Q: The target is a clan CA, family C40, NlpC/P60 superfamily cysteine peptidase from Trichomonas vaginalis.

Target sequence: MFTILFSVAECGRHRHRNVEEKPVANTRGDDIWNVACSRLGCPYVWGATGPNQFDCSGLTQWAHRQVGINIPRVTYDQVRGGFETNGMRGDICCFYEPCSHVGICDGVGNYIHAPHSGDVVRISNYWVNVKQFRRYW

Starting nanobody, numbered sequentially like the target: QVQLQESGGGLVQPGGSLRLSCAASGSIISLYFVGWYRQPPGKQREWVATILINGRTYYADSVKGRFAISRDNAKNTVYLQMNDLKPEDTAVYYCNAFSGGGDSWGQGTQVTVSS

Predicted starting complex, target first:
């Protein structure tokens, strides 16, 4: 997807018409998700931590920092911190064993990530490949 | 791209207050978020505060309870109210705004807290 004109509130939810304007306040996880989505289209660069270039764990780290949470720099350490969950919006999703790739999940089967060199920050739907979820918020 | 200009820095005694302004060249309603960063002498730039499009605010632990970020959409301006200032708050303060197409930084404003 090259178009990044979605509002932050609609990131990853464009096709779902069961939209409920939530009377409940957004969680810090919602804020992490929305902040990460502001980076859609930014190039992948190994070792980059933002604000305009990222590797996978750099994106997760950068997004958490915008809401006041410091998390480790690398995937292996990120998967050891926080606490394990079943994957709510804003949780870190971890792929492969050992964890060599991370993203931020939306709670409904999608995640935003910086995939690899030659690619950009984008949303993917590999929920079944997630090995664990971590929450730092 | 929105253009940003910080103002309001200066010299202040410990315990004093300053209000920084970040004026935008266009509407700030559509920005995903605006952040304040600072660079203390000889140190790397560090995050201070964020205000999101939904109005929620977040602060670094070192400034929580003393600093307040706010926005005035009619004036296209984001503020950083800094109270109970300490010598360790001495830094160049930058505002930063993020939109769907990129980000913008101001040129910075110097804050010096010294007796």
């Amino acid at each position: 997807m090259f178009t990044i004109l979605f509002s932050v509130a609609e990131c990853g939810r464009h096709r779902h018409r069961n939209v409920e304007e939530k009377p409940v306040a957004n969680t810090r996880g919602d804020d992490i998700w929305n902040v990460a989505c502001s980076r859609l289209g930014c190039p992948y660069v190994w070792g980059a931590t933002g604000p305009n270039q990222f590797d996978c764990s750099g994106l997760t780290q950068w997004a958490h920092r915008q809401v006041g949470i410091n998390i480790p720099r690398v995937t292996y350490d990120q998967v050891r911190g926080g606490f394990e969950t079943n994957g709510m919006r804003g949780d870190i999703c971890c792929f492969y064993e050992p964890c060599s790739h991370v993203g931020i999940c939306d709670g409904v089967g999608n995640y935003i990530h910086a995939p690899h060199s030659g690619d950009v920050v984008r949303i993917s739907n590999y929920w079944v490949n997630v090995k664990q979820f971590r929450r730092y918020w | 791209q929105v253009q940003l200009q910080e103002s309001g820095g200066g010299l202040v005694q410990p315990g004093g207050s300053l209000r920084l302004s970040c004026a935008a060249s266009g509407s700030i309603i559509s920005l995903y978020f605006v952040g304040w960063y600072r660079q203390p002498p000889g140190k790397q730039r560090e995050w201070v505060a964020t205000i999101l499009i939904n109005g929620r605010t977040y602060y670094a632990d070192s400034v929580k309870g003393r600093f307040a970020i706010s926005r005035d959409n009619a004036k296209n301006t984001v503020y950083l109210q800094m109270n109970d200032l300490k010598p360790e708050d001495t830094a160049v303060y930058y505002c930063n705004a993020f939109s769907g197409g990129g980000d913008s930084w101001g040129q910075g404003t110097q804050v010096t807290v010294s007796s």

A: All structures and binding effects here are computational predictions, and none has been measured.

Q: Is predicted binding to the target enhanced by N54K?

A: No, it is diminished. Asn54, in the nanobody's CDR2, hydrogen-bonds to the target's Asp31. Lysine could in principle pair with that carboxylate, but the mutant has no reliable modelled pose. A short, neutral side chain may fit this spot better than a long, charged one.

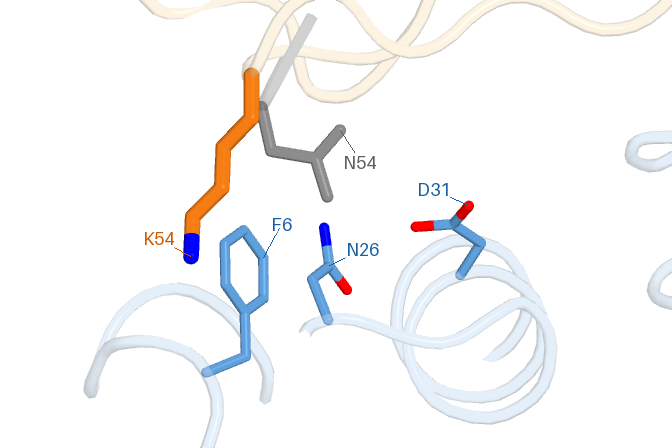
N54K near the target's Asn26 and Asp31, with the old side chain gray, the new one orange and target residues blue. These views use one predicted model apiece and draw its polar contacts as dashes; only those that persist from model to model count as bonds in the text.

Q: Up, down or flat: how does D103R affect predicted binding?

A: Down. Asp103 in CDR3 only grazes the target's Arg39, Pro51 and Asn52. With arginine there, the nanobody cannot be placed with confidence. A positive charge near the target's Arg39 is a plausible cause.

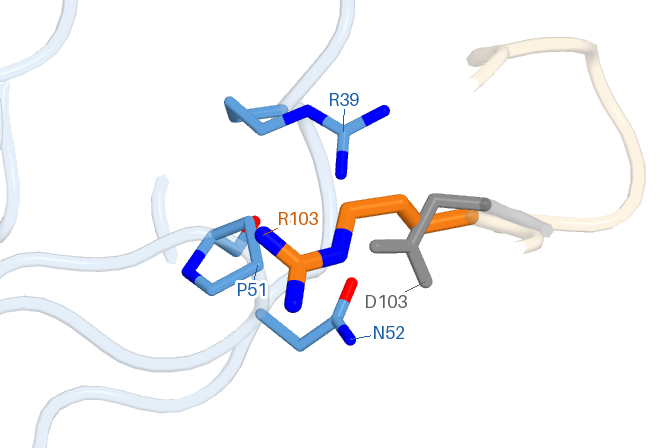
D103R laid onto the earlier design's pose, with the target's Arg39, Pro51 and Asn52.

Q: Does R56K improve complementarity at the interface?

A: No, predicted binding worsens. Arg56 in CDR2 forms a salt bridge with the target's Asp31, hydrogen-bonds to the backbone of Asn26 and packs against both. The mutant's pose is uncertain. Lysine keeps the charge, but probably cannot replace the broad guanidinium group, which can engage several partners at once.

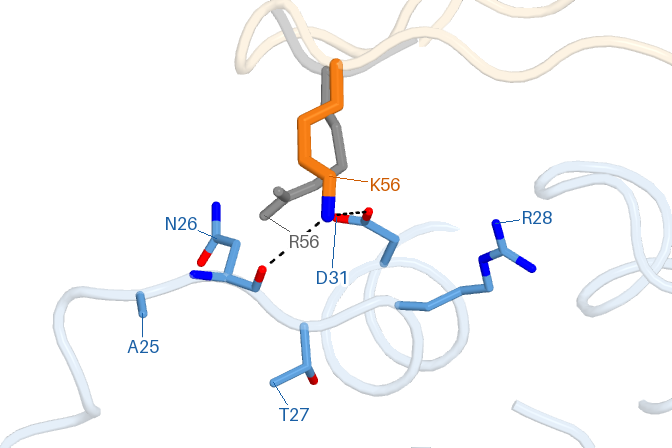
R56K beside the target's Ala25, Asn26, Thr27, Arg28 and Asp31.

Q: How should L52M rank against the working design, which is still the starting sequence?

A: Above it in predicted binding, so L52M is carried forward. Leu52 in CDR2 rests against the target's Asp31, while methionine also reaches Val35. Its longer, flexible side chain seems suited to that hydrophobic spot on the helix. The pose shifts too: the nanobody's Arg56 gains packing against the target's Thr27, and its Phe98 loses packing against Arg39.

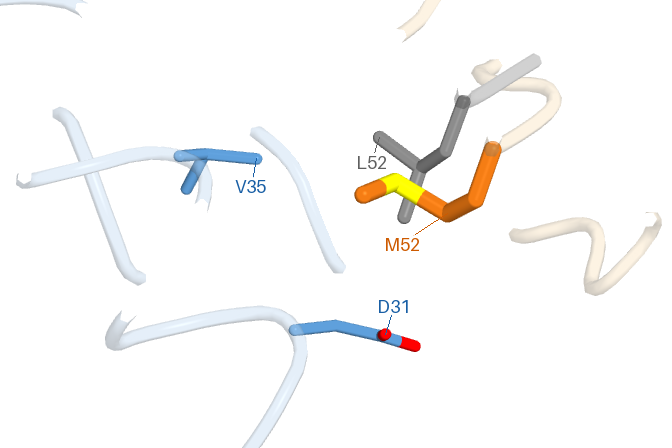
L52M with the target's Asp31 and Val35.

Q: Is binding expected to be enhanced by Y32T/D103T?

A: Yes, greatly, and both substitutions join the working design. Position 32 in CDR1 has no persistent target contact as tyrosine or as threonine. Asp103, which by now forms a salt bridge with the target's Arg39, becomes a threonine with a backbone hydrogen bond to the target's Asn52.

The pose moves again. The nanobody's Phe98 gains packing against Arg39 and Pro51 but leaves Ser38, its Trp47 gains Val67, and its Arg56 stops packing against Thr27. Giving up the salt bridge may let CDR3 settle more favorably, but the substitutions come together, so neither can take the credit.

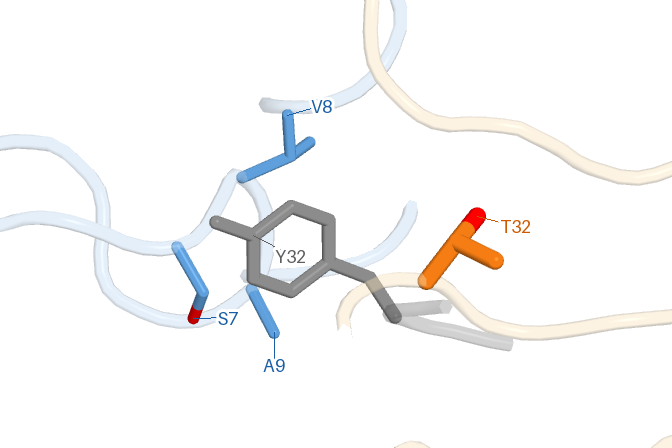
Y32T with the target's Ser7, Val8 and Ala9.

Q: Is predicted binding up, down or flat with R56Y?

A: Sharply down. In the working design, Arg56 hydrogen-bonds to the target backbone at Ala25 and Thr27 and pairs with Asp31. Tyrosine has no positive charge for that salt bridge and only a hydroxyl to offer the backbone, which may be why no dependable pose emerges.

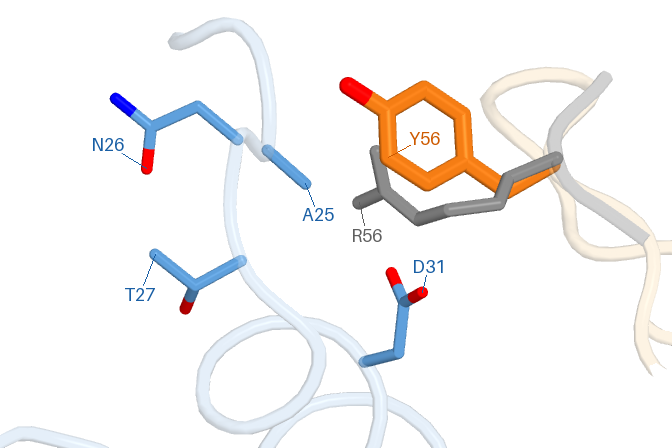
R56Y overlaid on the earlier design's pose, with the target's Ala25, Asn26, Thr27 and Asp31.

Q: Does Y58W give a more complementary interface?

A: No, predicted binding becomes much worse. Tyr58 in CDR2 packs against the target's Arg28, Asp31 and Val67 and hydrogen-bonds to Asp31. The mutant's placement is unresolved. Tryptophan is still aromatic, but it is bulkier and carries its hydrogen-bond donor elsewhere, so it probably cannot reproduce that fit.

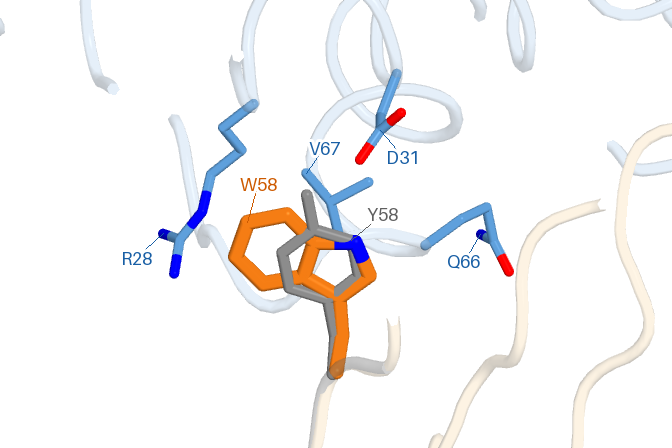
Y58W set onto the earlier design's pose, among the target's Arg28, Asp31, Gln66 and Val67.

Q: Where does Y58L rank against the working design?

A: Far below it in predicted binding, again without a trustworthy pose. Leucine is hydrophobic enough for the target's Val67, but has neither a flat ring to lay against Arg28 nor a hydroxyl for Asp31. Hydrophobicity alone appears insufficient here.

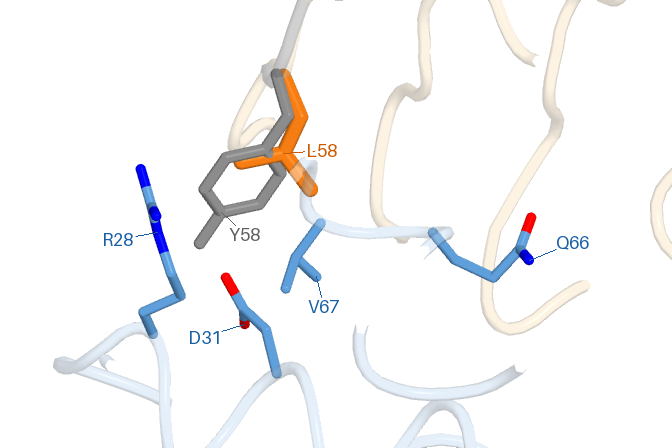
Y58L superimposed on the earlier design's pose, with the target's Arg28, Asp31, Gln66 and Val67.

Q: Does R56K enhance predicted binding when made in the current working design?

A: No, it diminishes it. This time the pose is interpretable: lysine keeps the salt bridge to the target's Asp31, but hydrogen-bonds to the backbone of Asn26 in place of Ala25 and Thr27. Retaining the charge may explain why it costs less than tyrosine, while arginine seems better shaped for this loop.

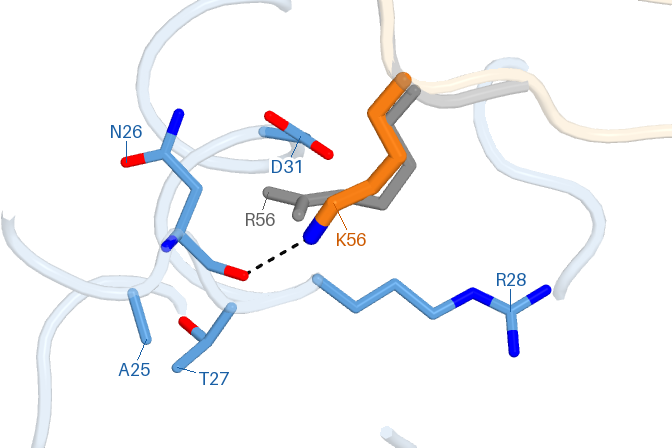
R56K with the target's Asp31 and the stretch from Ala25 to Arg28.

Q: Up, down or flat: what is expected of binding with F33Y?

A: Down, by a wide margin. Phe33 in CDR1 packs against the target's Val35 and Gln66, and tyrosine keeps only Val35. CDR3 suffers as well: Phe98 loses its packing against the target's Arg39, and the backbone hydrogen bonds from Gly101 to Arg39 and from Thr103 to Asn52 disappear. The added hydroxyl may be hard to accommodate without displacing the nanobody.

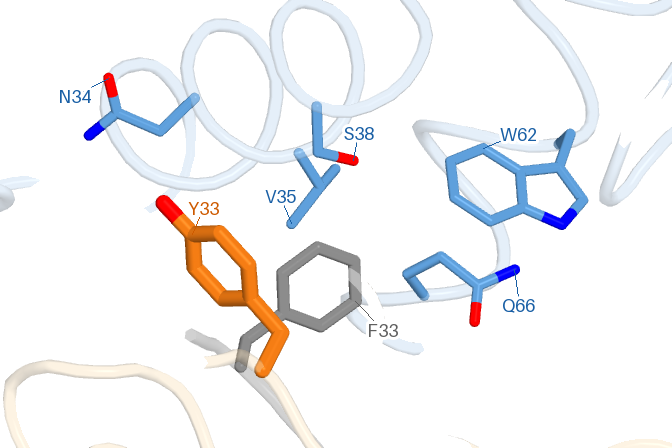
F33Y with the target's Asn34, Val35, Ser38, Trp62 and Gln66.

Q: Does G101P improve complementarity with the target?

A: Yes, predicted binding improves, and the proline stays in the working design. Gly101 in CDR3 makes a backbone hydrogen bond to the target's Arg39. Proline instead packs against the target's Gly41 and Cys42, while the nanobody's neighboring Gly100 takes over the bond to Arg39. The ring adds nonpolar contact and may also steady a glycine-rich loop.

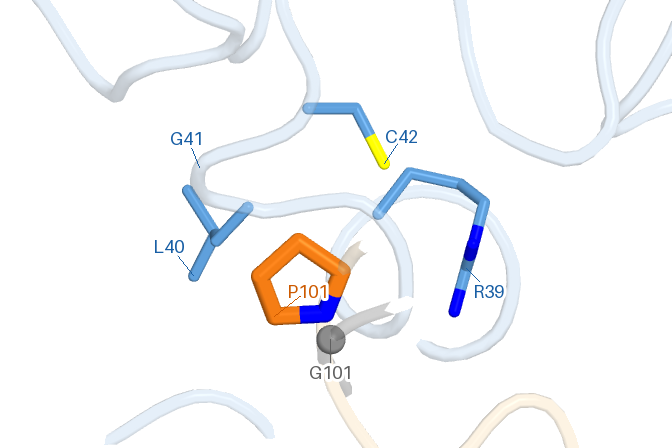
G101P against the target's Arg39, Leu40, Gly41 and Cys42.

Q: How should G102E be ranked against the working design?

A: About level in predicted binding, so Gly102 is kept. This CDR3 glycine has a backbone hydrogen bond to the target's Asn52, whereas glutamate makes no lasting contact. The contacts do not explain why that loss costs so little.

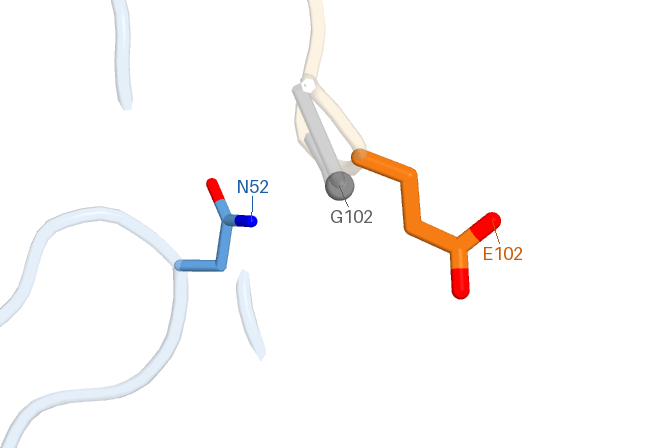
G102E near the target's Asn52.

Q: Is predicted binding enhanced by F98R?

A: No, it is greatly diminished. Phe98 in CDR3 packs against the target's Arg39, Pro51 and Trp62 and makes a backbone hydrogen bond to Arg39. The mutant yields no convincing pose. Arginine would put a positive charge next to Arg39, in a site that seems to favor a nonpolar ring.

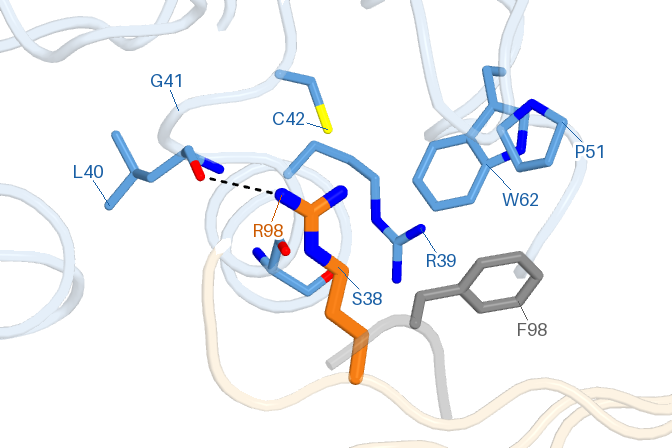
F98R with target residues including Arg39, Pro51 and Trp62.

Q: Does Y58R send predicted binding up, down or leave it flat?

A: Steeply down. The pose shifts, and arginine still packs against the target's Arg28 and Val67 but loses tyrosine's packing and hydrogen bond with Asp31. It also brings a like charge close to Arg28. Together with the tryptophan and leucine mutants, this suggests that the site needs tyrosine's particular combination of ring and hydroxyl.

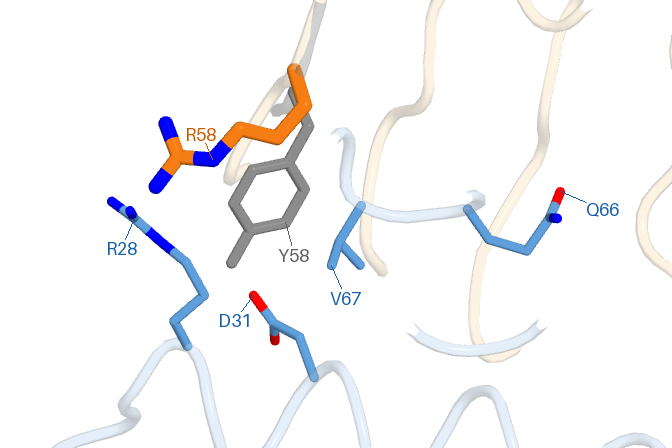
Y58R among the target's Arg28, Asp31, Gln66 and Val67.

Q: Is complementarity improved by G100P?

A: No, predicted binding worsens considerably. Gly100 in CDR3 supplies a backbone hydrogen bond to the target's Arg39, while proline merely brushes Ser38 and Arg39. The nanobody's Pro101 also loses its packing against Gly41 and Cys42. Proline has no backbone NH and restricts the chain, so it probably prevents the loop from taking the shape these contacts need.

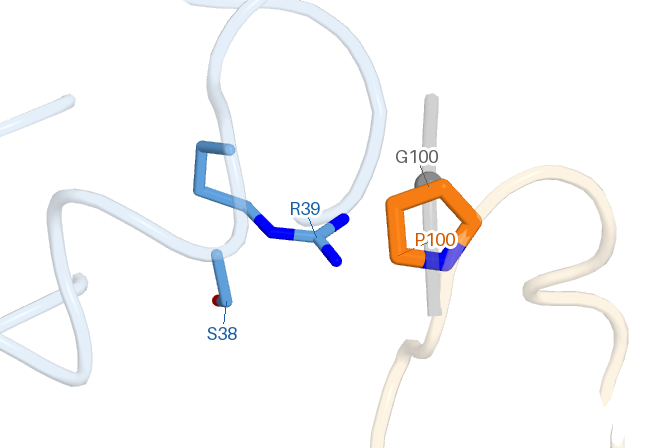
G100P beside the target's Ser38 and Arg39.

Q: Where should F33R/F98Y rank relative to the working design?

A: Far below it in predicted binding. The nanobody's Phe33 packs against the target's Val35, and its Phe98 against Arg39, Pro51 and Trp62. With both replaced, the binding position is in doubt. Each substitution adds polarity to a largely nonpolar contact, but their effects cannot be separated.

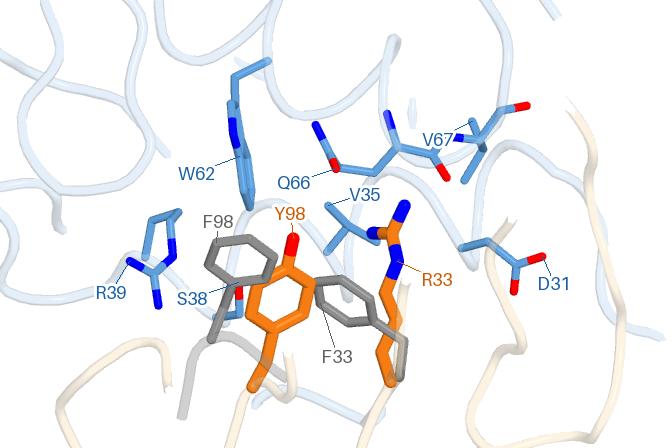
F33R/F98Y placed on the earlier design's pose, with target residues including Val35, Arg39 and Trp62.

Q: Is binding predicted to be enhanced by F33L?

A: No, it is strongly diminished. Leucine packs against the target's Val35 just as phenylalanine does, but the nanobody's Trp47 loses contact with Val67, and its Thr103 loses the backbone hydrogen bond to Asn52. As with tyrosine, distant contacts suffer, suggesting that phenylalanine's exact shape helps seat the whole nanobody.

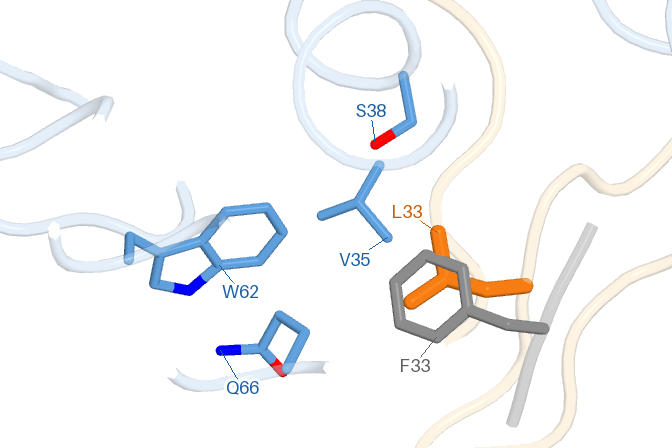
F33L with the target's Val35, Ser38, Trp62 and Gln66.

Q: Which design is best overall?

A: The one carrying Y32T/L52M/G101P/D103T. Its predicted binding is far better than the starting nanobody's, and its interface is modelled with confidence.

Final sequence: QVQLQESGGGLVQPGGSLRLSCAASGSIISLTFVGWYRQPPGKQREWVATIMINGRTYYADSVKGRFAISRDNAKNTVYLQMNDLKPEDTAVYYCNAFSGPGTSWGQGTQVTVSS

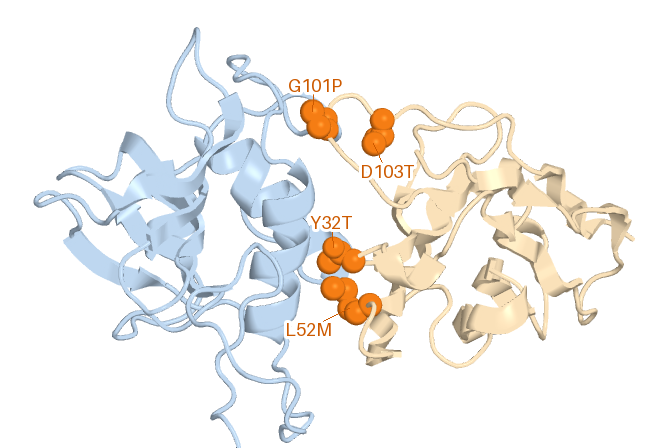
The whole final complex, with the target pale blue, the nanobody pale orange and side chains that differ from the start as orange spheres.

Q: What does this target want from a binder?

A: Around the target's Asp31, the predictions favor Arg56 for a salt bridge and backbone hydrogen bonding, Tyr58 for its ring and hydroxyl, and a small, neutral Asn54, which ends up against Asn26. The target's Val35 suits the nonpolar Met52 and Phe33, with Thr32 resting against nearby Asn34. In the framework, Trp47 covers the target's Arg65 to Gly68 and Tyr37 hydrogen-bonds to Gln66, as does Thr50 of CDR2, though these positions are not varied.

In CDR3, the predictions favor Phe98 against the target's Arg39, Pro51 and Trp62, glycine at 100 for the backbone bond to Arg39, and proline at 101 against Gly41 and Cys42. Position 102 tolerates glutamate. Thr103 hydrogen-bonds to the target's Asn52, although its benefit is seen only together with Thr32.

They disfavor new positive charges near the target's Arg28 or Arg39, lysine at the nanobody's position 54, proline at 100, and even conservative replacements of its Phe33, Arg56 and Tyr58.